# Tuning a nanobody against a Chryseobacterium protein

The target is the antirepressor protein C-terminal domain-containing protein from Chryseobacterium.

Target sequence: MDNKKQKNFFLVNEEDCINYVYTIKQAAEKIDPRNLDDMTLYHFMRVKGMIYKNGFPHKELMKEGYLISKKNNPGDYTTLITPKGLRYVKDIWCKSPDNWLEG

Starting nanobody, numbered sequentially rather than by an antibody scheme: QVQLVESGGGLAKPGGSLRLSCVATGTITDFPFGGWYRQAPGKDRELVAEITYNGFTDYADSVKGRFTISRDDAKNAVYLQMSDLKSEDTAVYYCNIDDMYADGDDADIYNYWGQGTRVTVSS

Backbone model:
Amino acid sequence: MDNKKQKNFFLVNEEDCINYVYTIKQAAEKIDPRNLDDMTLYHFMRVKGMIYKNGFPHKELMKEGYLISKKNNPGDYTTLITPKGLRYVKDIWCKSPDNWLEG
Amino acid sequence: QVQLVESGGGLAKPGGSLRLSCVATGTITDFPFGGWYRQAPGKDRELVAEITYNGFTDYADSVKGRFTISRDDAKNAVYLQMSDLKSEDTAVYYCNIDDMYADGDDADIYNYWGQGTRVTVSS
């Protein structure tokens, strides 16, 4: 494990799994690769109040351990999804109606 | 207007310790990131350590195991405990605090910087 990339890896809560963080693109691929790409998941997460318009995570999502904001440089941030967050987002995605964009 | 007040720098001997403090004056709404950067003469400013509001930390390889970053949200403060100081740690150290302001679906992140505090490590 590279020391400079410690923030990108988590031990999974399950006993044998290696923790991993996901970009929005990677999360979309894991949740529903046929119907989700990075832009669609981004918009879904905005509509569901998980991220702001600029992609920054809502505070509660960070406090619950669902999302992480990684600061690459001043003014340059990346939203990452934890394994717990992936399950949370997937559950909401699977329960959402096809017209979720309208509300 | 937000200002960052840095303290704790100065002269240290090799193997010694210093604790840098950075406290924001004025109103901070949220505090998603805090960090310490340093700049040695003739070099670019580099990240030394950063800490997120949820406690994740990242360190430059050259300070890992010797420096510890922490934060105090009640005081809007960021601290850097420096131990086992070396001559290559000599630099001006700059505090960075990012504040996030949200209005509905929009969020703005403001990057605040201190004026710098000098750390000199020499025998």
């Amino acid at each position: 494990m590279d020391n400079k990339k410690q923030k990108n890896f988590f031990l999974v809560n399950e006993e044998d799994c290696i923790n991993y963080v996901y970009t929005i693109k990677q999360a979309a691929e894991k949740i529903d690769p046929r119907n989700l790409d990075d832009m669609t998941l981004y918009h879904f997460m905005r509509v569901k109040g998980m991220i702001y318009k600029n992609g920054f995570p809502h505070k509660e999502l960070m406090k619950e351990g669902y999302l992480i904001s990684k600061k690459n440089n001043p003014g340059d941030y990346t939203t990452l999804i934890t394994p717990k967050g992936l399950r949370y987002v997937k559950d909401i995605w699977c329960k959402s109606p096809d017209n979720w964009l309208e509300g | 207007q937000v200002q960052l007040v840095e303290s704790g720098g100065g002269l240290a001997k090799p193997g010694g310790s210093l604790r840098l403090s950075c406290v924001a004056t004025g109103t901070i709404t949220d505090f998603p990131f805090g960090g310490w950067y340093r700049q040695a003469p003739g070099k670019d400013r580099e990240l030394v350590a950063e800490i997120t509001y949820n406690g994740f930390t990242d360190y430059a390889d050259s300070v890992k195991g010797r420096f510890t970053i922490s934060r105090d949200d009640a005081k809007n403060a960021v601290y850097l405990q420096m131990s086992d100081l070396k001559s290559e740690d000599t630099a001006v150290y700059y505090c960075n605090i990012d504040d996030m302001y949200a209005d509905g679906d929009d969020a703005d992140i403001y990057n605040y910087w201190g004026q710098g505090t000098r750390v000199t490590v020499s025998s």

Every structure and binding outcome here is computed, with no measurement behind it.

## Where the three CDRs meet the target

Q: Binder D30 forms a salt bridge with target K59. How does binding shift, if at all, with D30T?

A: Predicted binding doesn't shift appreciably, so the starting nanobody remains the working design. T30 only grazes K59, suggesting that the salt bridge contributes little.

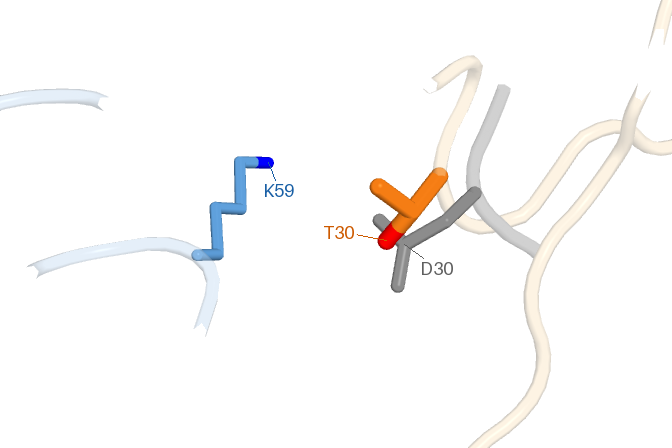
D30T beside target K59, with the old side chain gray, the new one orange and the target blue. Dashes in these pictures mark polar contacts in a single prediction; the text follows the consensus of the predictions, so the two can differ.

Q: Binder F56 rests against target I68. Does F56W make a weaker binder?

A: Not weaker, just about equivalent in the prediction, and it is not kept. Tryptophan also meets I68, so the larger ring seems to fit without adding anything.

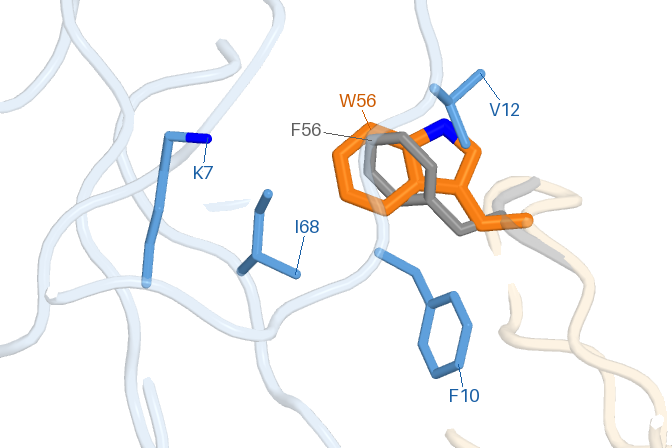
Binder F56W with target K7, F10, V12 and I68.

Q: Binder N54 brushes target M62 and I68, N96 hydrogen-bonds to target K71, and I109 lies against target F56 and Y77. Does N54L/N96D/I109T tighten or loosen the modelled complex?

A: It loosens it, and no reliable binding geometry emerges. Threonine may cover the two aromatic rings less well than isoleucine, but any of the three mutations could be responsible.

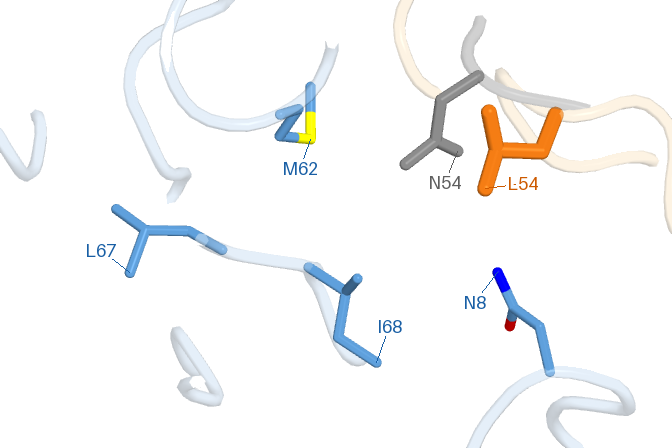
Binder N54L with target N8, M62, L67 and I68.

Q: Binder N111 hydrogen-bonds to target Y77. True or false: N111Q changes binding very little.

A: True, as modelled, and N111 stays. The longer glutamine trades the hydrogen bond for contact with target P74, so that bond appears replaceable.

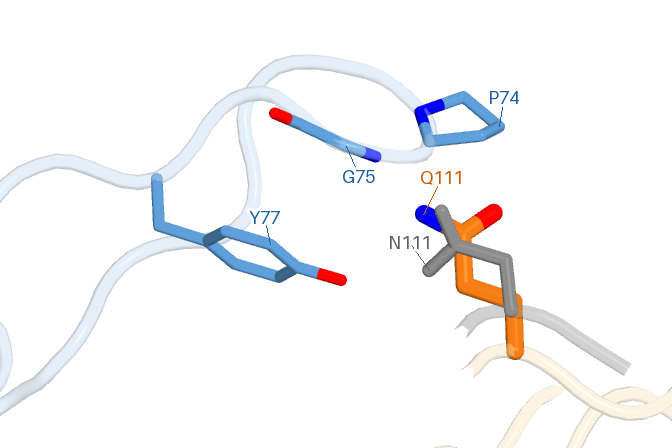
N111Q with target P74, G75 and Y77.

Q: Binder D30 pairs with target K59, and F33 nestles among target F56, S69, K70, K71 and Y77. Binder D105 pairs with target R46 and hydrogen-bonds to the backbone of target K53. Briefly: D30Q/F33W/D105I and binding?

A: Predicted binding is impaired, and the mutant cannot be placed with confidence. Since position 30 tolerates threonine, crowding by tryptophan or the loss of charge at 105 seems the likelier cause.

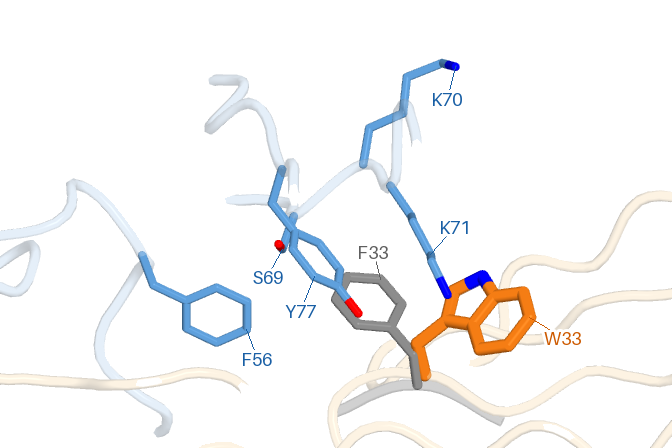
F33W with target F56, S69, K70, K71 and Y77.

## Around target K71, I68 and K53

Q: Binder D98 makes a salt bridge to target K71 and a hydrogen bond to target Y77. Does D98Y reduce binding?

A: Yes, it reduces predicted binding and leaves the pose uncertain. A compact carboxylate can serve both partners at once, which a bulky, neutral tyrosine probably cannot.

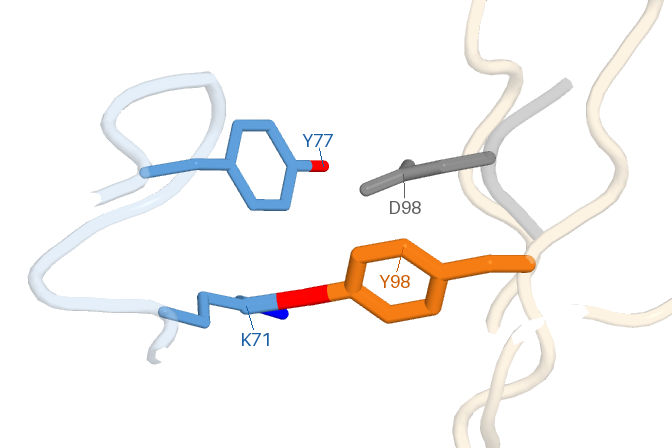
D98Y with target K71 and Y77.

Q: Return to binder F56, which leans on target I68. Which way, if any, does F56I move binding?

A: Computed binding hardly moves, and the working design is unchanged. I56 makes no lasting target contact, suggesting that the ring is dispensable.

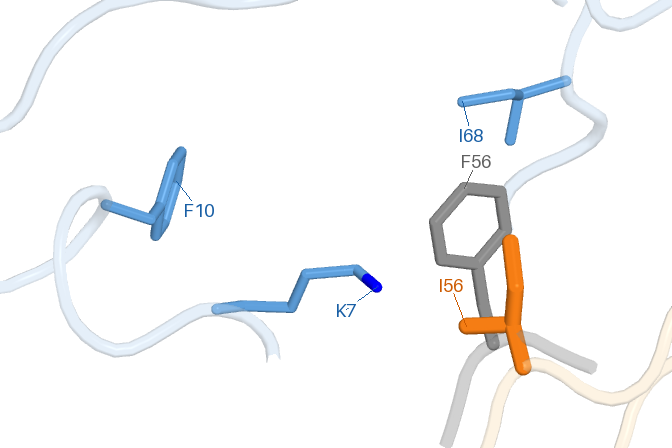
Binder F56I with target K7, F10 and I68.

Q: Binder A107 sits against target Y52, and its backbone hydrogen-bonds to target N54. Is the A107H mutant a weaker binder?

A: Yes, it is predicted to be weaker, with no dependable pose. Where the backbone comes this close to the target, there may be room for a methyl group but not a ring.

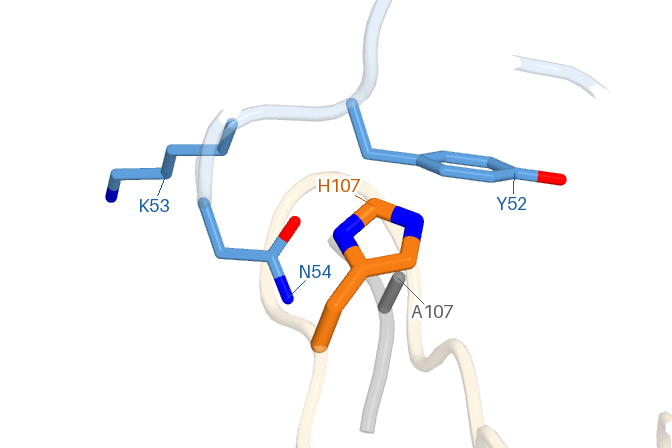
A107H with target Y52, K53 and N54.

Q: Binder F56 touches target I68, D58 has no steady partner, and D105 holds target R46 and K53. Does F56N/D58E/D105E tighten or loosen the complex?

A: Neither; modelled binding is about the same, and the mutant is set aside. N56 skims target L11, while E58 remains free. E105 loses some contact with K53 but keeps their backbone-to-backbone hydrogen bond and the R46 salt bridge, which may be what matters here.

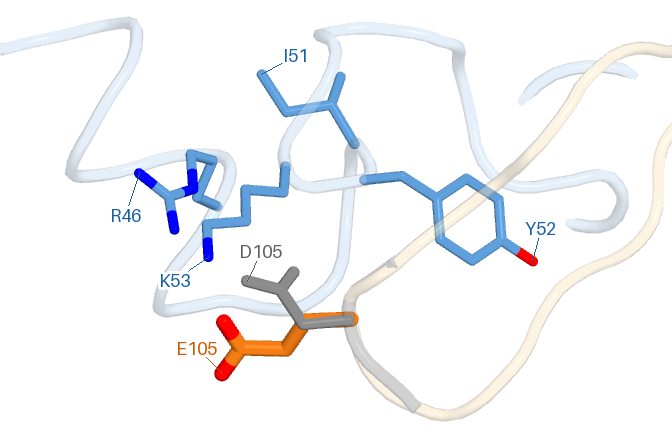
D105E with target R46, I51, Y52 and K53.

Q: Binder T52 grazes target S69, F56 meets target I68, and T57 has no stable contact. True or false: T52N/F56I/T57I changes binding very little.

A: False; predicted binding improves, and this becomes the working design. The three positions touch much what they did before. Elsewhere, binder E50 gains a salt bridge to target K71, while binder M100 leaves target Y52 and binder N111 loses its bond to target Y77. The interface may settle differently, but no single mutation can take the credit.

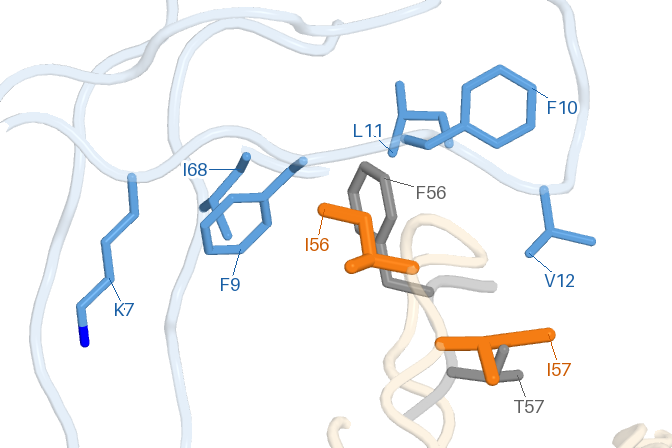
Binder F56I and T57I with target K7, F9, F10, L11, V12 and I68.

## CDR3 and the flanks of CDR2

Q: Binder D98 engages target K71 and Y77, M100 touches target F56, and I109 covers both of those rings. Briefly: what does D98Y/M100K/I109Y do to binding?

A: It severely impairs predicted binding, and no trustworthy pose remains. D98Y is already unfavorable alone in the starting nanobody, and extra charge and bulk against the aromatic patch may compound the damage.

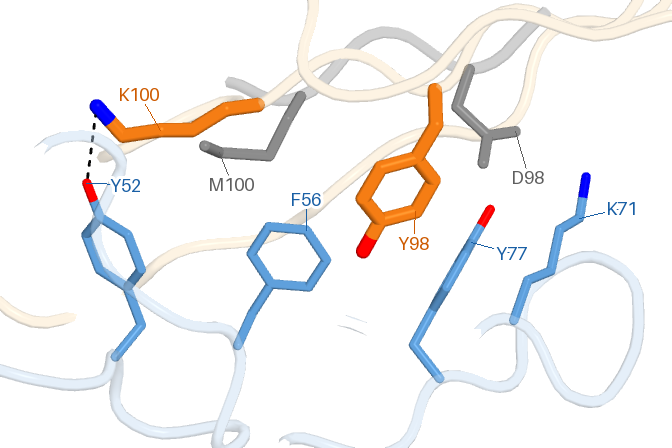
D98Y and M100K with target Y52, F56, K71 and Y77.

Q: Binder D58 still lacks a regular target partner. Does D58E alone reduce binding?

A: No, computed binding holds, though the mutation is not carried forward. E58 just reaches target K70, and binder M100 regains target Y52. Position 58 seems too peripheral for the acid's length to matter.

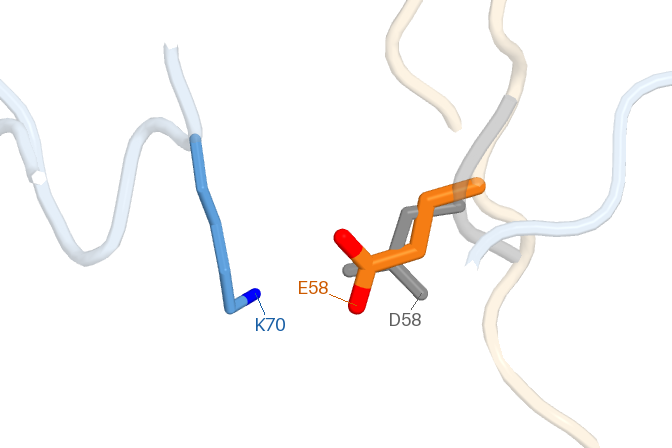
D58E beside target K70.

Q: Binder D30 now only brushes target K59, I57 has no steady contact, and A102 rests on target Y52. How does binding shift, if at all, with D30S/I57Y/A102I?

A: It shifts downward in the prediction. S30 loses touch with the target, Y57 grazes target F9, I102 stays on Y52, and binder E50 loses its salt bridge to target K71. A branched side chain at 102 may fit poorly, though this mutant does not isolate it.

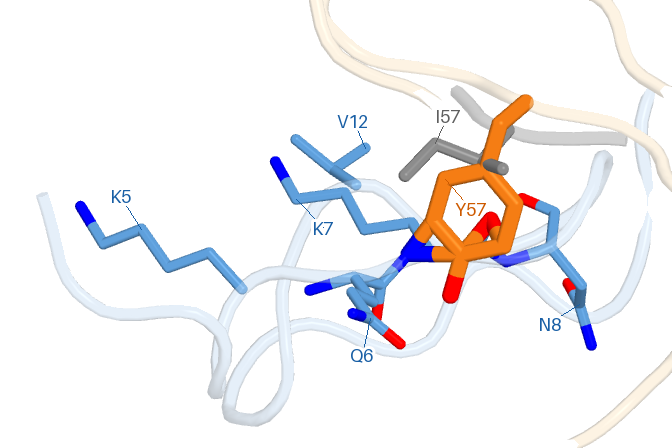
I57Y with target K5, Q6, K7, N8 and V12.

Q: Binder E50 lies against target K71 and forms a salt bridge with it. Does E50K make a weaker binder?

A: Yes, weaker as modelled, and its placement is unresolved. Bringing a second lysine next to K71 probably turns attraction into repulsion.

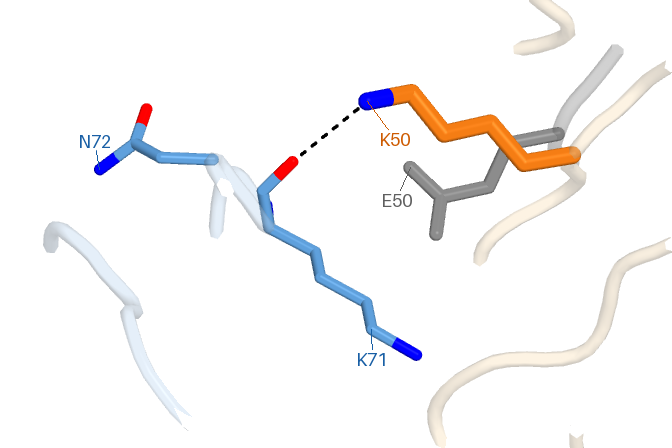
E50K with target K71 and N72.

Q: Binder A102 sets its methyl group against target Y52. Does A102L tighten or loosen the modelled complex?

A: It loosens it. L102 still meets Y52 and binder N111 regains its bond to target Y77, but binder D105 loses one hydrogen bond to the backbone of target K53. The extra bulk may nudge CDR3 out of position, which would also fit the mutant containing A102I.

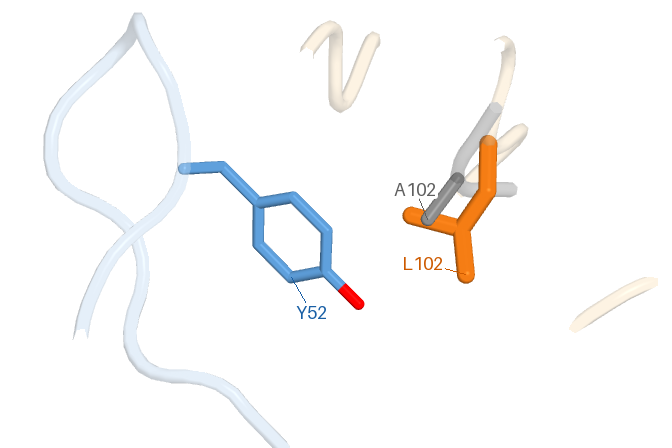
A102L beside target Y52.

## CDR1 and the surface around target F56

Q: Binder F33 sits between target F56, Y77 and the S69–K71 strand, E50 pairs with target K71, and D105 holds target R46 and K53. True or false: F33Y/E50W/D105W changes binding very little.

A: False; predicted binding deteriorates sharply, with no credible pose. Replacing two acids with large rings plausibly costs salt bridges and causes crowding, although the three effects cannot be separated.

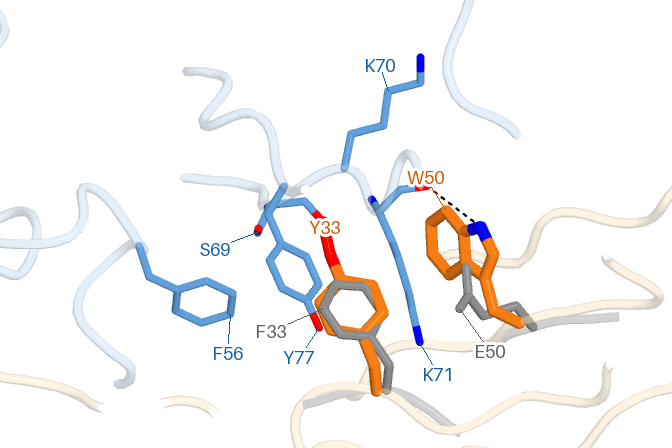
F33Y and E50W with target F56, S69, K70, K71 and Y77.

Q: Binder P32 lies against target F56. Briefly: P32V and binding?

A: It greatly improves predicted binding and joins the working design. V32 still meets target F56. Binder D30 settles against target K59, M100 returns to target Y52, and N111 bonds to target Y77 again, while E50 loses its salt bridge. Removing proline's backbone constraint may let the loops seat better while preserving a hydrophobic contact.

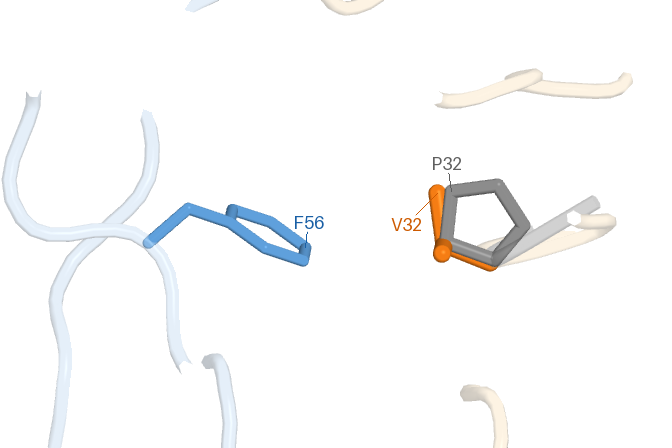
P32V beside target F56.

Q: Binder F33 keeps its five target neighbors, E50 now only grazes target K71, and D106 skims target Y52 and K53. Does F33Y/E50D/D106L reduce binding?

A: Yes, predicted binding falls steeply. Y33 hydrogen-bonds to target S69 and the S69–K71 backbone but no longer nestles against target F56 or K70. D50 grazes K71, and L106 rests on K53. The added bonds do not explain the drop; lost aromatic packing might, but F33Y is never tested alone.

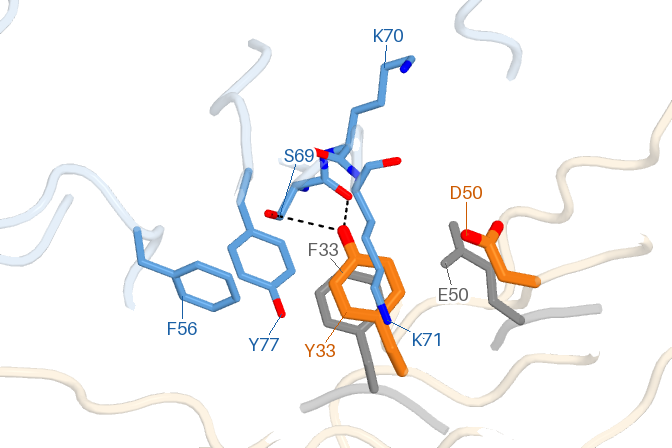
F33Y and E50D with target F56, S69, K70, K71 and Y77.

## The whole interface

The best design carries P32V/T52N/F56I/T57I. It is predicted to bind far better than the starting nanobody, with moderate confidence in the modelled interface.

Final sequence: QVQLVESGGGLAKPGGSLRLSCVATGTITDFVFGGWYRQAPGKDRELVAEINYNGIIDYADSVKGRFTISRDDAKNAVYLQMSDLKSEDTAVYYCNIDDMYADGDDADIYNYWGQGTRVTVSS

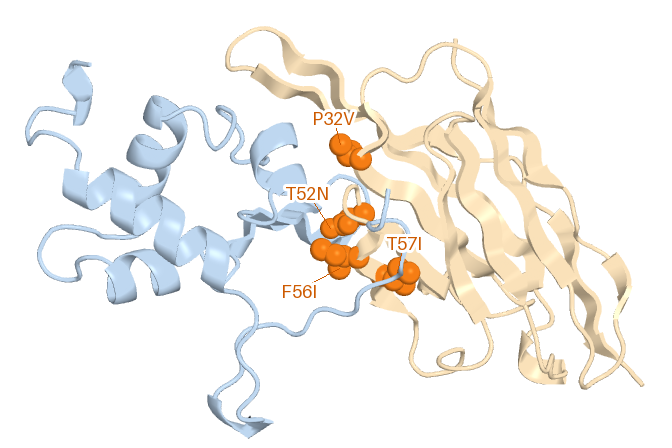
The final complex, with the target pale blue, the binder pale orange and the mutated side chains as orange spheres.

The predictions favor hydrophobic side chains of the right size against the target's aromatic Y52, F56 and Y77. On the binder, that means valine rather than proline at 32, retaining F33, M100 and I109, and small alanines at 102 and 107. They also favor acids facing the target's basic residues: D98 at K71, beside the hydrogen bond from binder N96, and aspartate or glutamate at 105 for R46.

In CDR2, the N52/I56/I57 combination is favored as a group, while positions 56 and 58 tolerate variation. Binder Y53, against target K59, M62 and K63, and binder W113, against target P74, are untested.

The predictions argue against lysine at 50, tyrosine at 98, and added bulk at 102 or 107. Larger rings at 33 and hydrophobic residues at 105 also look risky, though that evidence comes only from combined mutations.